# Tuning a nanobody against an OB-fold protein

The starting design is a nanobody (VHH) of 113 residues, with its binding loops resting on the strands and loops of a nucleic acid binding OB-fold protein (tRNA/helicase-type) from Thermoproteota. All structures and binding effects described here are computed, and none has been measured in a laboratory.

Target sequence: MSESVTKIINLKPGMENINTAVRVLEALGTRTIDTKAGTRTLGEYIVGDDTGRVKLVVWGSKAGSLASGDVVEIRNAWVTVFKGEVQLNAGKNSSIEKLSDDAVPPADAIPDESPKAEGGAMPPRRPRSGGRFGGRGRGRGYR

Starting nanobody: QVQLVESGGGLVQPGRSLRLSCAASGYSIRIAYLAWYRQAPGKQRELVASIIYDDFTDYADSVKGRFTISRDNGKNTVYLQMNSLKPEDTAVYYCNVEDGLYWGQGTQVTVSS

Predicted structure:
């Protein structure tokens, strides 16, 4: 089946099997997370295309492989939401392949717009009482 | 529409166990950020456990070794196994799917003699 390229502005929570072409705009560093199954690494980046910018998390052995200015195709990526923001992910079943520099616009031509997470705010906490505050609540915060 | 339905809370004696469930509909949990939070009266909501891609788990220090987060992708359900419960675990527990995006209504856990 033909694989289409997904534009950054169209990323939405829950999308998977994403193929996209992006420029790395900023490398934010790598982190190590301890788990029951052992140590895991991730690398964090800001990437973009002609439609916008998004945070990219690269899990595992490729975590430190990208640098600012790199132009890559990422295949079999997926979208999650972390801290209320859409982020793109690449993992062990993803591929990251270098592209020619002109495949994606230069950094200064990439819009400063990002995909938005969809979903309801937690209902106002009743007595604010569910956390965050919300008073009533809230939060009870919830959901 | 995304719905999260929590169950499994209740009143138990210290040292006992409970298993919380969070059944999701309208959203696949398979690759999502998944978490349990809790909020005790008068306290801020705190992260208890999270599980992310490739079954990476993380836990608050206060529950390490006692609580286990897990999921069943076939049932689209997230679990929190809570062992060796203490009075300080008393709280409303909330399921979260995608950090900050989808929340359940909460289930009360009360640990007292």
């Amino acid at each position: 089946m033909s694989e289409s390229v997904t534009k950054i502005i169209n990323l939405k929570p829950g999308m998977e099997n994403i193929n996209t072409a992006v420029r790395v705009l900023e490398a934010l560093g790598t982190r190590t997370i301890d788990t029951k199954a052992g140590t895991r690494t991730l690398g964090e980046y800001i990437v973009g295309d002609d439609t916008g910018r998004v945070k990219l998390v690269v899990w595992g052995s490729k975590a430190g492989s990208l640098a600012s200015g790199d132009v890559v195709e990422i295949r079999n990526a997926w979208v999650t939401v972390f801290k209320g923001e859409v982020q793109l992910n690449a993992g062990k079943n993803s591929s990251i392949e270098k592209l020619s520099d002109d495949a994606v616009p230069p950094a200064d031509a990439i819009p400063d717009e990002s995909p938005k997470a969809e979903g309801g705010a937690m209902p106002p906490r009743r007595p604010r009482s569910g956390g965050r505050f919300g008073g009533r609540g809230r939060g009870r915060g919830y959901r | 529409q995304v719905q999260l339905v929590e169950s499994g809370g209740g009143l138990v004696q210290p040292g006992r166990s409970l298993r919380l469930s969070c059944a999701a509909s309208g959203y696949s949990i398979r690759i999502a950020y998944l978490a349990w939070y809790r909020q005790a009266p008068g306290k801020q909501r705190e992260l208890v456990a999270s599980i992310i891609y490739d079954d990476f788990t993380d836990y608050a220090d206060s529950v390490k070794g006692r609580f286990t987060i897990s999921r069943d992708n076939g049932k689209n359900t997230v679990y929190l196994q809570m062992n060796s419960l203490k009075p300080e675990d008393t709280a409303v527990y909330y399921c979260n799917v995608e950090d900050g995006l989808y929340w359940g209504q909460g289930t009360q856990v009360t640990v007292s003699s």

Numbering runs sequentially along each chain and follows no antibody scheme. The binder's CDR1 lies over the target's Pro13, Gly14, Glu16, Trp78 and Phe82. CDR2 gathers around the target's Trp59 and reaches Arg40 and Lys92, while CDR3 runs beside the target's Thr80 to Lys83. The framework meets the target's C-terminal tail.

Each step makes one or more substitutions in the best design so far and is compared with that design.

## 1. D99G

The binder's Asp99, in CDR3, packs against the target's Phe82, pairs backbone to backbone with Val81 and hydrogen-bonds to the backbone of Lys83. What follows when glycine takes its place?

Predicted affinity is lower, and Asp99 stays. The variant cannot be placed on the target with confidence, so its contacts are unknown. Glycine removes the side chain and loosens the backbone, either of which could unsettle the loop.

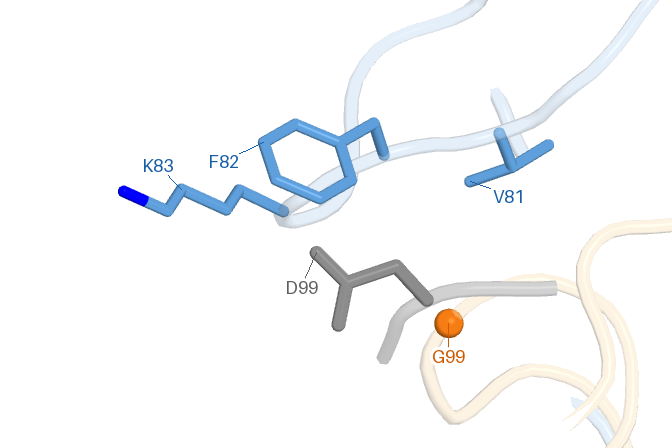
D99G near the target's Val81, Phe82 and Lys83, with the old side chain in gray, the new one in orange and target residues in blue. Here and below, any dashes link polar atoms that lie close in one sampled model; a bond that most other predictions lack is treated as absent in the text.

## 2. D99L

Leucine branches much as aspartate does but is nonpolar. How does it fare in place of Asp99, next to the target's Phe82 and Lys83?

Predicted affinity is much lower, and the substitution is dropped. No reliable pose emerges. Leucine's side chain cannot form hydrogen bonds, and any packing it offers Phe82 apparently fails to compensate.

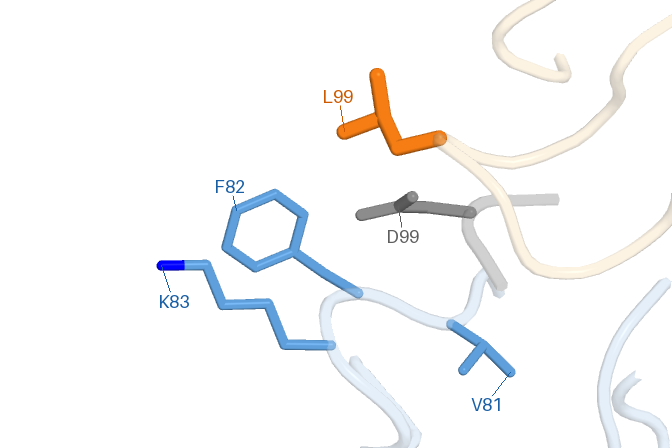
D99L beside the target's Val81, Phe82 and Lys83.

## 3. D99N

Asparagine keeps the size and polarity of Asp99 without its charge. What does that mean for a residue bonded to the target's Val81 and Lys83?

The result is lower predicted affinity, so the starting design stands. The pose is again uncertain. Since so close a mimic falls short, the carboxylate itself may matter, perhaps as a strong hydrogen-bond acceptor near a positively charged lysine.

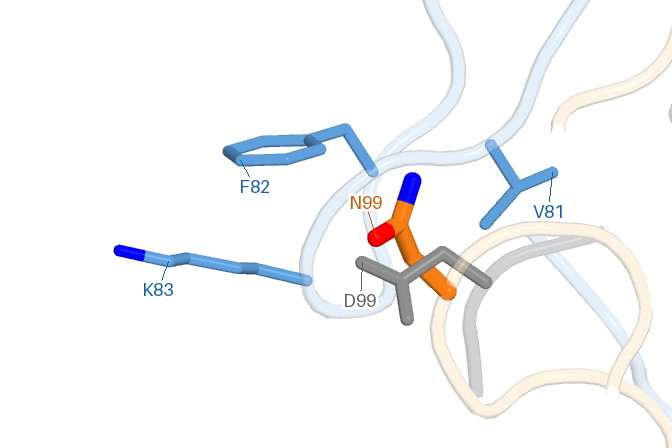
D99N with the target's Val81, Phe82 and Lys83.

## 4. F56I

The binder's Phe56, in CDR2, lies against the target's Thr35, Arg40 and Trp59. What happens when its ring gives way to isoleucine?

Predicted affinity is higher, and F56I is carried forward. The binder shifts, and Ile56 packs on Arg40 and Trp59 without Thr35. A compact, branched side chain may nestle more easily between the tryptophan ring and the arginine's hydrocarbon stem.

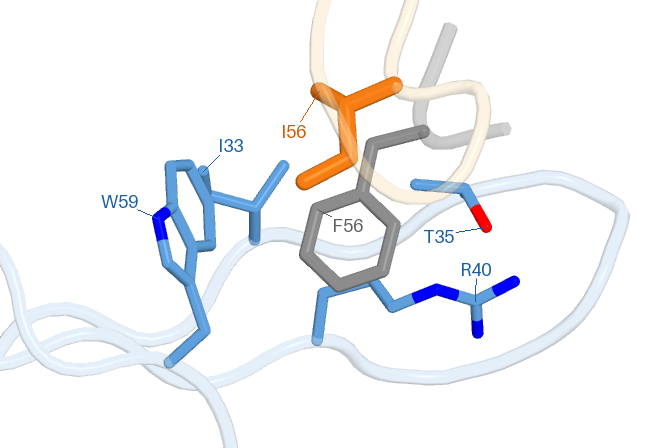
F56I among the target's Ile33, Thr35, Arg40 and Trp59.

## 5. R30P and I56L

The binder's Arg30, in CDR1, forms a salt bridge with the target's Glu16, and its Ile56 rests on the target's Arg40 and Trp59. How do proline and leucine, respectively, perform?

Together they give much lower predicted affinity, and neither is kept. There is no trustworthy pose to inspect. Proline removes the charge and constrains the backbone, while leucine moves the side chain's branch point, but their effects cannot be separated.

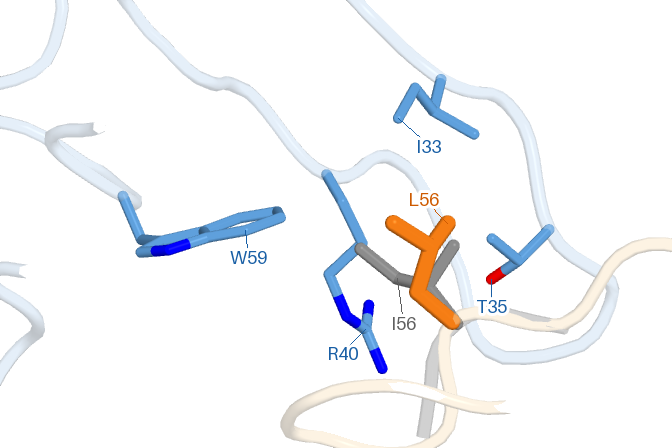
I56L near the target's Ile33, Thr35, Arg40 and Trp59, with the variant laid onto the earlier design's pose.

## 6. D99Y

In the design carrying Ile56, the binder's Asp99 still touches the target's Val81, Phe82 and Lys83. What does tyrosine do here?

Predicted affinity is far lower, so aspartate remains. The binder's position is unresolved. An aromatic ring could in principle stack on Phe82, but it is probably too bulky for a loop lying so close to the target's backbone.

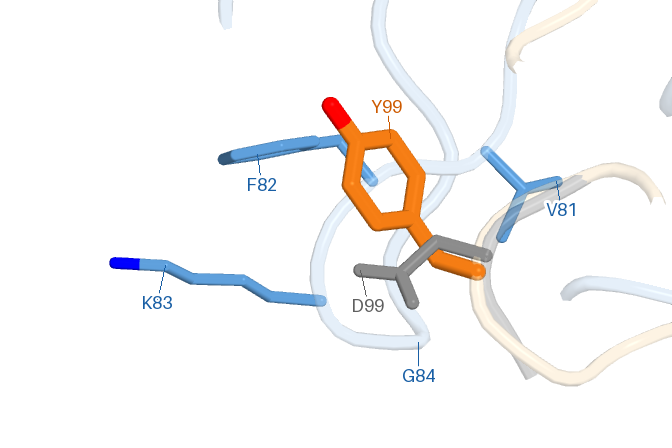
D99Y near the target's Val81, Phe82, Lys83 and Gly84, with the variant laid onto the earlier design's pose.

## 7. Y27L

The binder's Tyr27, in CDR1, covers the target's Pro13 and Gly14 and hydrogen-bonds to the Gly14 backbone. How does leucine compare?

Leucine gives lower predicted affinity and is set aside. The pose moves, and Leu27 makes no lasting contact with the target. Tyrosine likely suits this loop because its flat ring can lie on proline and glycine while its hydroxyl reaches the backbone.

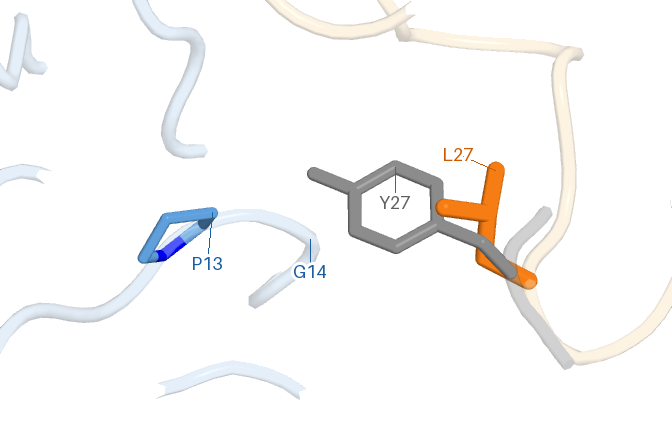
Y27L by the target's Pro13 and Gly14.

## 8. Y53F

The binder's Tyr53, in CDR2, packs on the target's Trp59, Trp78 and Gly91 and hydrogen-bonds to the backbone of Lys92. What is the effect of removing just its hydroxyl?

Predicted affinity is lower, and tyrosine is retained. In a shifted pose, Phe53 keeps both tryptophans but loses Gly91 and the hydrogen bond. The binder's Ile56 gains the target's Thr35, and its Asp99 gains a backbone bond to the target's Gly84, yet these seem not to repay the loss of the hydroxyl.

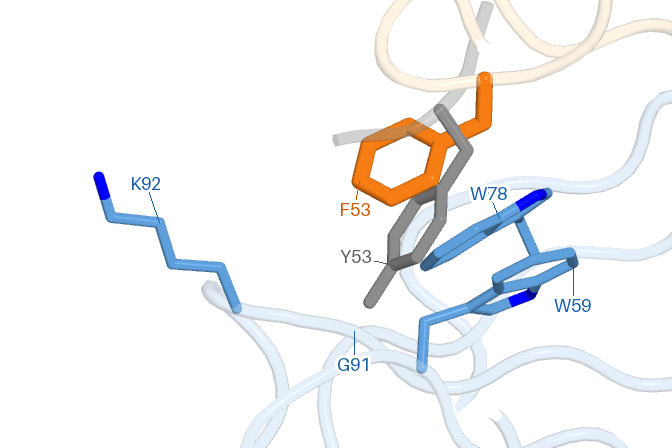
Y53F among the target's Trp59, Trp78, Gly91 and Lys92.

## 9. Y53S and Y102L

Serine replaces the binder's Tyr53, which spans the target's Trp59 and Trp78. Leucine replaces its Tyr102, a CDR3 residue that only grazes the target's Glu118. Where does this pair leave the design?

It ends up with much lower predicted affinity and is discarded. No dependable pose is found. Losing the ring between the tryptophans is a plausible cause, although Y102L may contribute too.

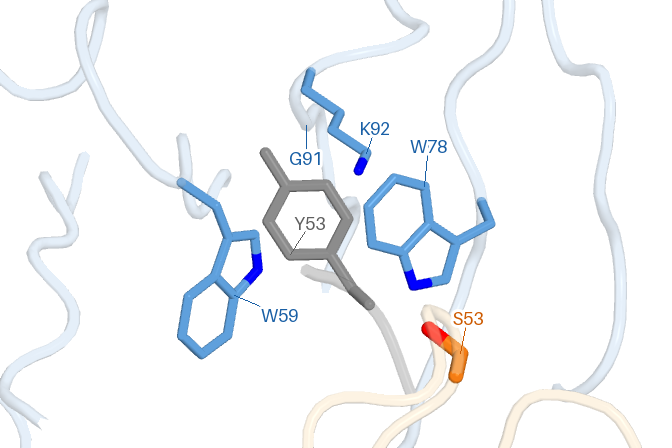
Y53S with the target's Trp59, Trp78, Gly91 and Lys92.

## 10. Y27T and I56T

The binder's Tyr27 sits on the target's Pro13 and Gly14, and its Ile56 on the target's Arg40 and Trp59. What if both become threonine?

Predicted affinity is far lower, leaving the best design so far unchanged. The complex is too uncertain to read. Threonine is smaller and offers less nonpolar surface than either residue, so packing could suffer at either site or both.

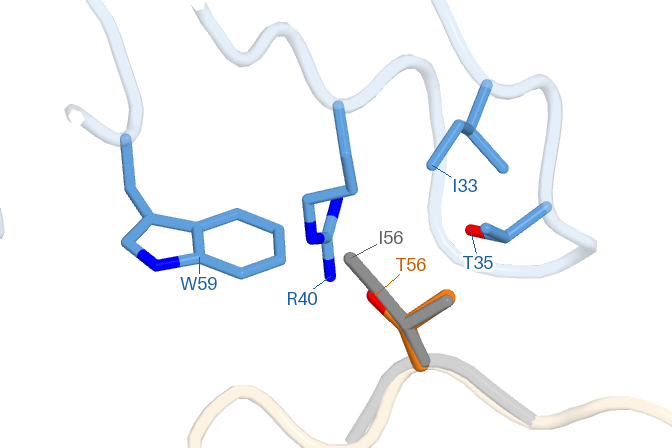
I56T near the target's Ile33, Thr35, Arg40 and Trp59, with the variant laid onto the earlier design's pose.

## 11. I56L and D99E

These substitutions are conservative: leucine for the binder's Ile56, on the target's Arg40 and Trp59, and glutamate for its Asp99, along the target's Val81 to Lys83. How does the combination fare?

Predicted affinity is lower, and both are dropped. With the binder repositioned, Leu56 adds the target's Ile33 and Thr35 to its contacts. Glu99 keeps those of aspartate, adding packing on Lys83 and a backbone bond to Gly84. The richer contacts do not explain the decline, and neither substitution can be singled out.

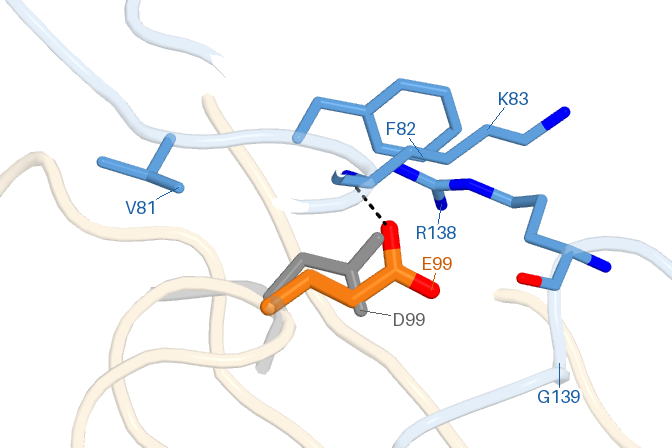
D99E near the target's Val81, Phe82, Lys83, Arg138 and Gly139, with the old binder laid onto the new pose.

## 12. D54W

In the best design so far, the binder's Asp54, in CDR2, forms a salt bridge with the target's Arg40. What comes of exchanging it for tryptophan?

Predicted affinity is about the same, and Asp54 stays. The pose adjusts, and Trp54 packs against the target's Arg40, Trp59 and Gly60. The new packing may roughly offset the lost charge pair.

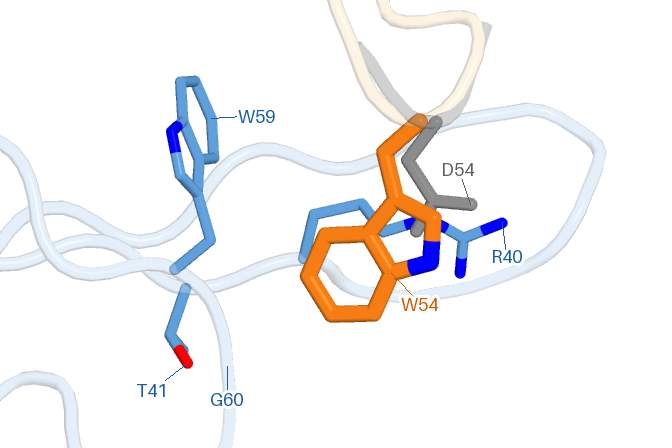
D54W near the target's Arg40, Thr41, Trp59 and Gly60, with the old binder laid onto the new pose.

## 13. Y53R

Arginine can stack on aromatic rings and donate hydrogen bonds. How does it serve in place of the binder's Tyr53, which touches the target's Trp59, Trp78, Gly91 and Lys92?

It yields lower predicted affinity and is not adopted. Arg53 packs only on Trp78 in an altered pose. The binder's Ile31 picks up the target's Gly14, but its Asp54 loses the salt bridge to the target's Arg40. As with phenylalanine, the likely problem is that the replacement supplies only part of what tyrosine does.

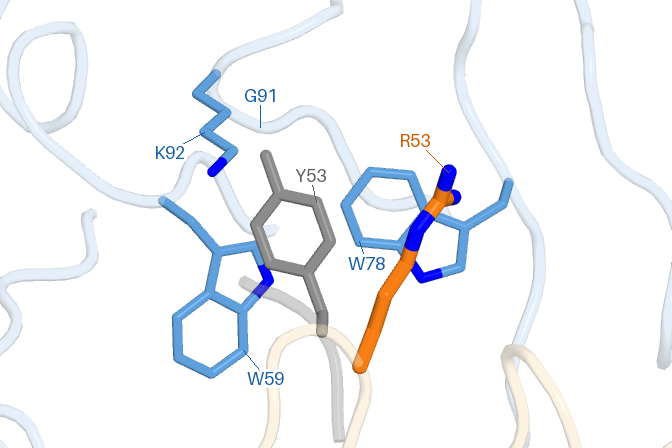
Y53R beside the target's Trp59, Trp78, Gly91 and Lys92.

## 14. R30K and Y33S

In CDR1, the binder's Arg30 pairs with the target's Glu16, and its Tyr33 leans on the target's Phe82. What happens with lysine and serine, respectively?

Predicted affinity is much higher, and both substitutions are carried forward. Lys30 keeps the salt bridge, while Ser33 just brushes the target's Thr80 and Val81. The binder shifts, and its Asp99 loses the backbone pairing with Val81. These contacts do not account for the gain. Removing a bulky ring may let the binder settle better, but neither substitution is tested alone.

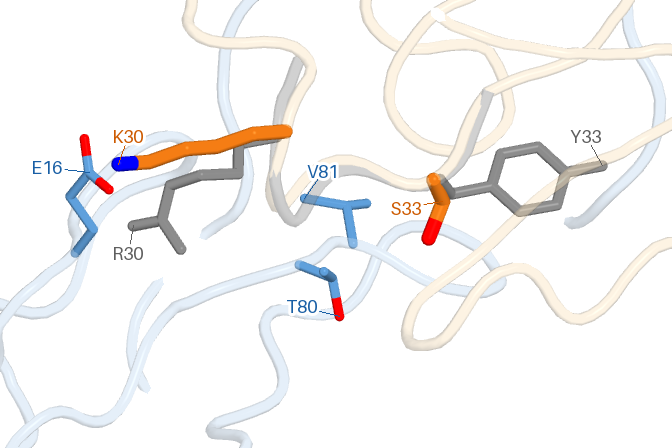
Y33S and R30K near the target's Glu16, Thr80 and Val81, with the old binder laid onto the new pose.

## 15. S33N

The binder's Ser33 makes only glancing contact with the target's Thr80 and Val81. What difference does asparagine make?

Predicted affinity is higher, so Asn33 joins the best design so far. It packs on Thr80 and hydrogen-bonds to the Val81 backbone, suggesting that its amide reaches a strand edge that serine is too short to engage. As the pose shifts, the binder's Ile52 meets the target's Tyr142, and its Tyr53 leaves the target's Gly91.

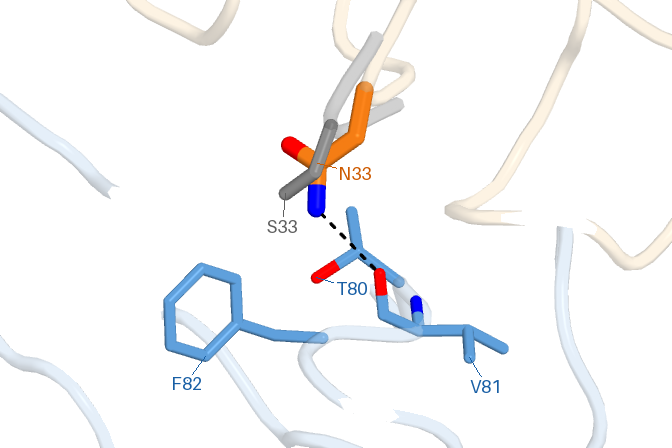
S33N beside the target's Thr80, Val81 and Phe82.

## 16. I31F

The binder's Ile31, in CDR1, packs against the target's Glu16 and Trp78. How does phenylalanine do in this spot?

The design has higher predicted affinity, and Phe31 is kept. It touches the same residues, probably covering Trp78 more fully. In the adjusted pose, the binder's Tyr53 regains the target's Gly91. Its Lys30 loses the salt bridge with the target's Glu16, so that pairing appears dispensable here.

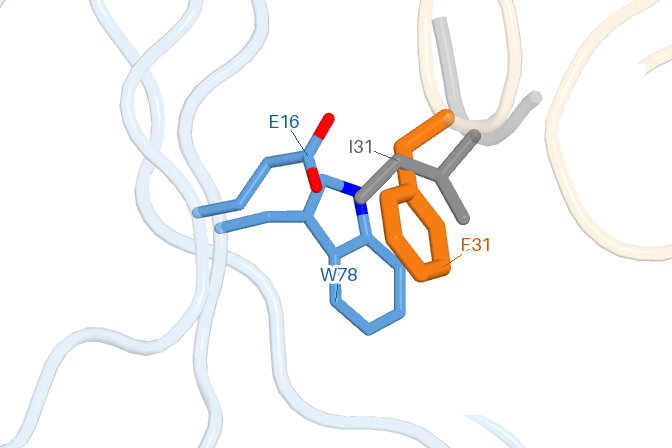
I31F against the target's Glu16 and Trp78.

## 17. F31L

The binder's Phe31 now rests on the target's Glu16 and Trp78. What follows if leucine replaces it?

Predicted affinity is essentially unchanged, and Phe31 remains. The binder moves, with Leu31 keeping both contacts and hydrogen-bonding through its backbone to Trp78. The salt bridge from the binder's Lys30 to Glu16 also returns. A ring thus seems unnecessary, and leucine may share phenylalanine's advantage over isoleucine because both branch farther from the backbone.

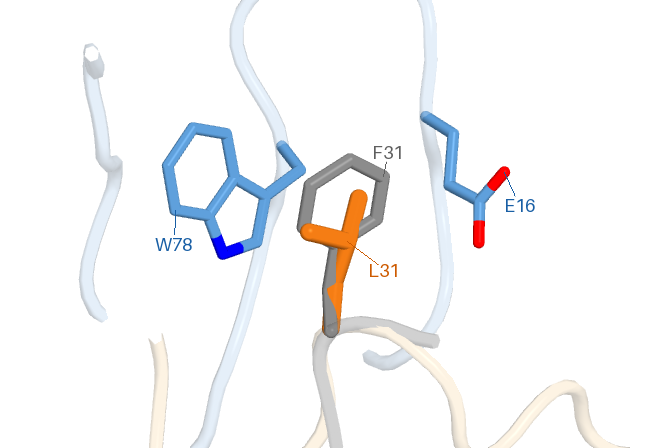
F31L against the target's Glu16 and Trp78.

## 18. Y59N

The binder's Tyr59, in CDR2, has no persistent contact with the target. What does asparagine bring?

There is no appreciable change in predicted affinity, and Tyr59 stays. Asn59 also lies clear of the target, which likely explains the indifference. The pose shifts and the binder's Leu101 packs on the target's Glu118, to no evident benefit.

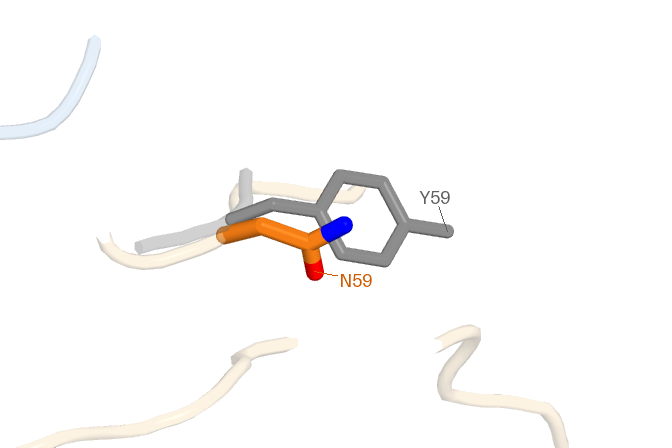
Y59N, with no target residue close enough to be drawn.

## The resulting design

The overall best design comes from step 16 and carries R30K, I31F, Y33N and F56I. Its predicted affinity is much higher than that of the starting design, and its interface is modelled with confidence.

Final nanobody: QVQLVESGGGLVQPGRSLRLSCAASGYSIKFANLAWYRQAPGKQRELVASIIYDDITDYADSVKGRFTISRDNGKNTVYLQMNSLKPEDTAVYYCNVEDGLYWGQGTQVTVSS

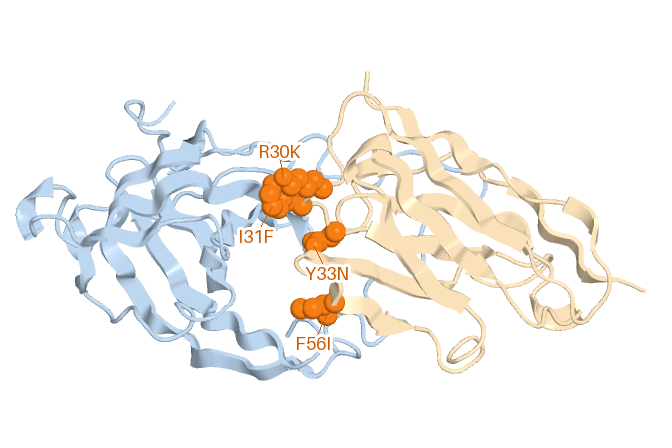
The whole final complex, with the target in pale blue, the binder in pale orange and the side chains that differ from the start as orange spheres.

## What this target wants from a binder

Around the target's Trp59 and Trp78, the predictions favor well-fitted packing. They prefer tyrosine at binder position 53, with its ring on both tryptophans and its hydroxyl toward the Lys92 backbone. Phenylalanine or leucine suits position 31, and isoleucine does better than phenylalanine at 56. Position 54 accepts either aspartate or tryptophan beside the target's Arg40.

Along the target's Thr80 to Lys83, the predictions favor small polar side chains that bond to the backbone: asparagine at binder position 33 and aspartate at 99. The binder's Glu98 also bonds here, though it is never varied. Over the target's Pro13 and Gly14, tyrosine is preferred at binder position 27.

The predictions argue against replacing the binder's Tyr27, Tyr53 or Asp99, especially with a large or nonpolar residue at 99. They also warn against choosing substitutions just because they add contacts, since a busier interface can still have lower predicted affinity.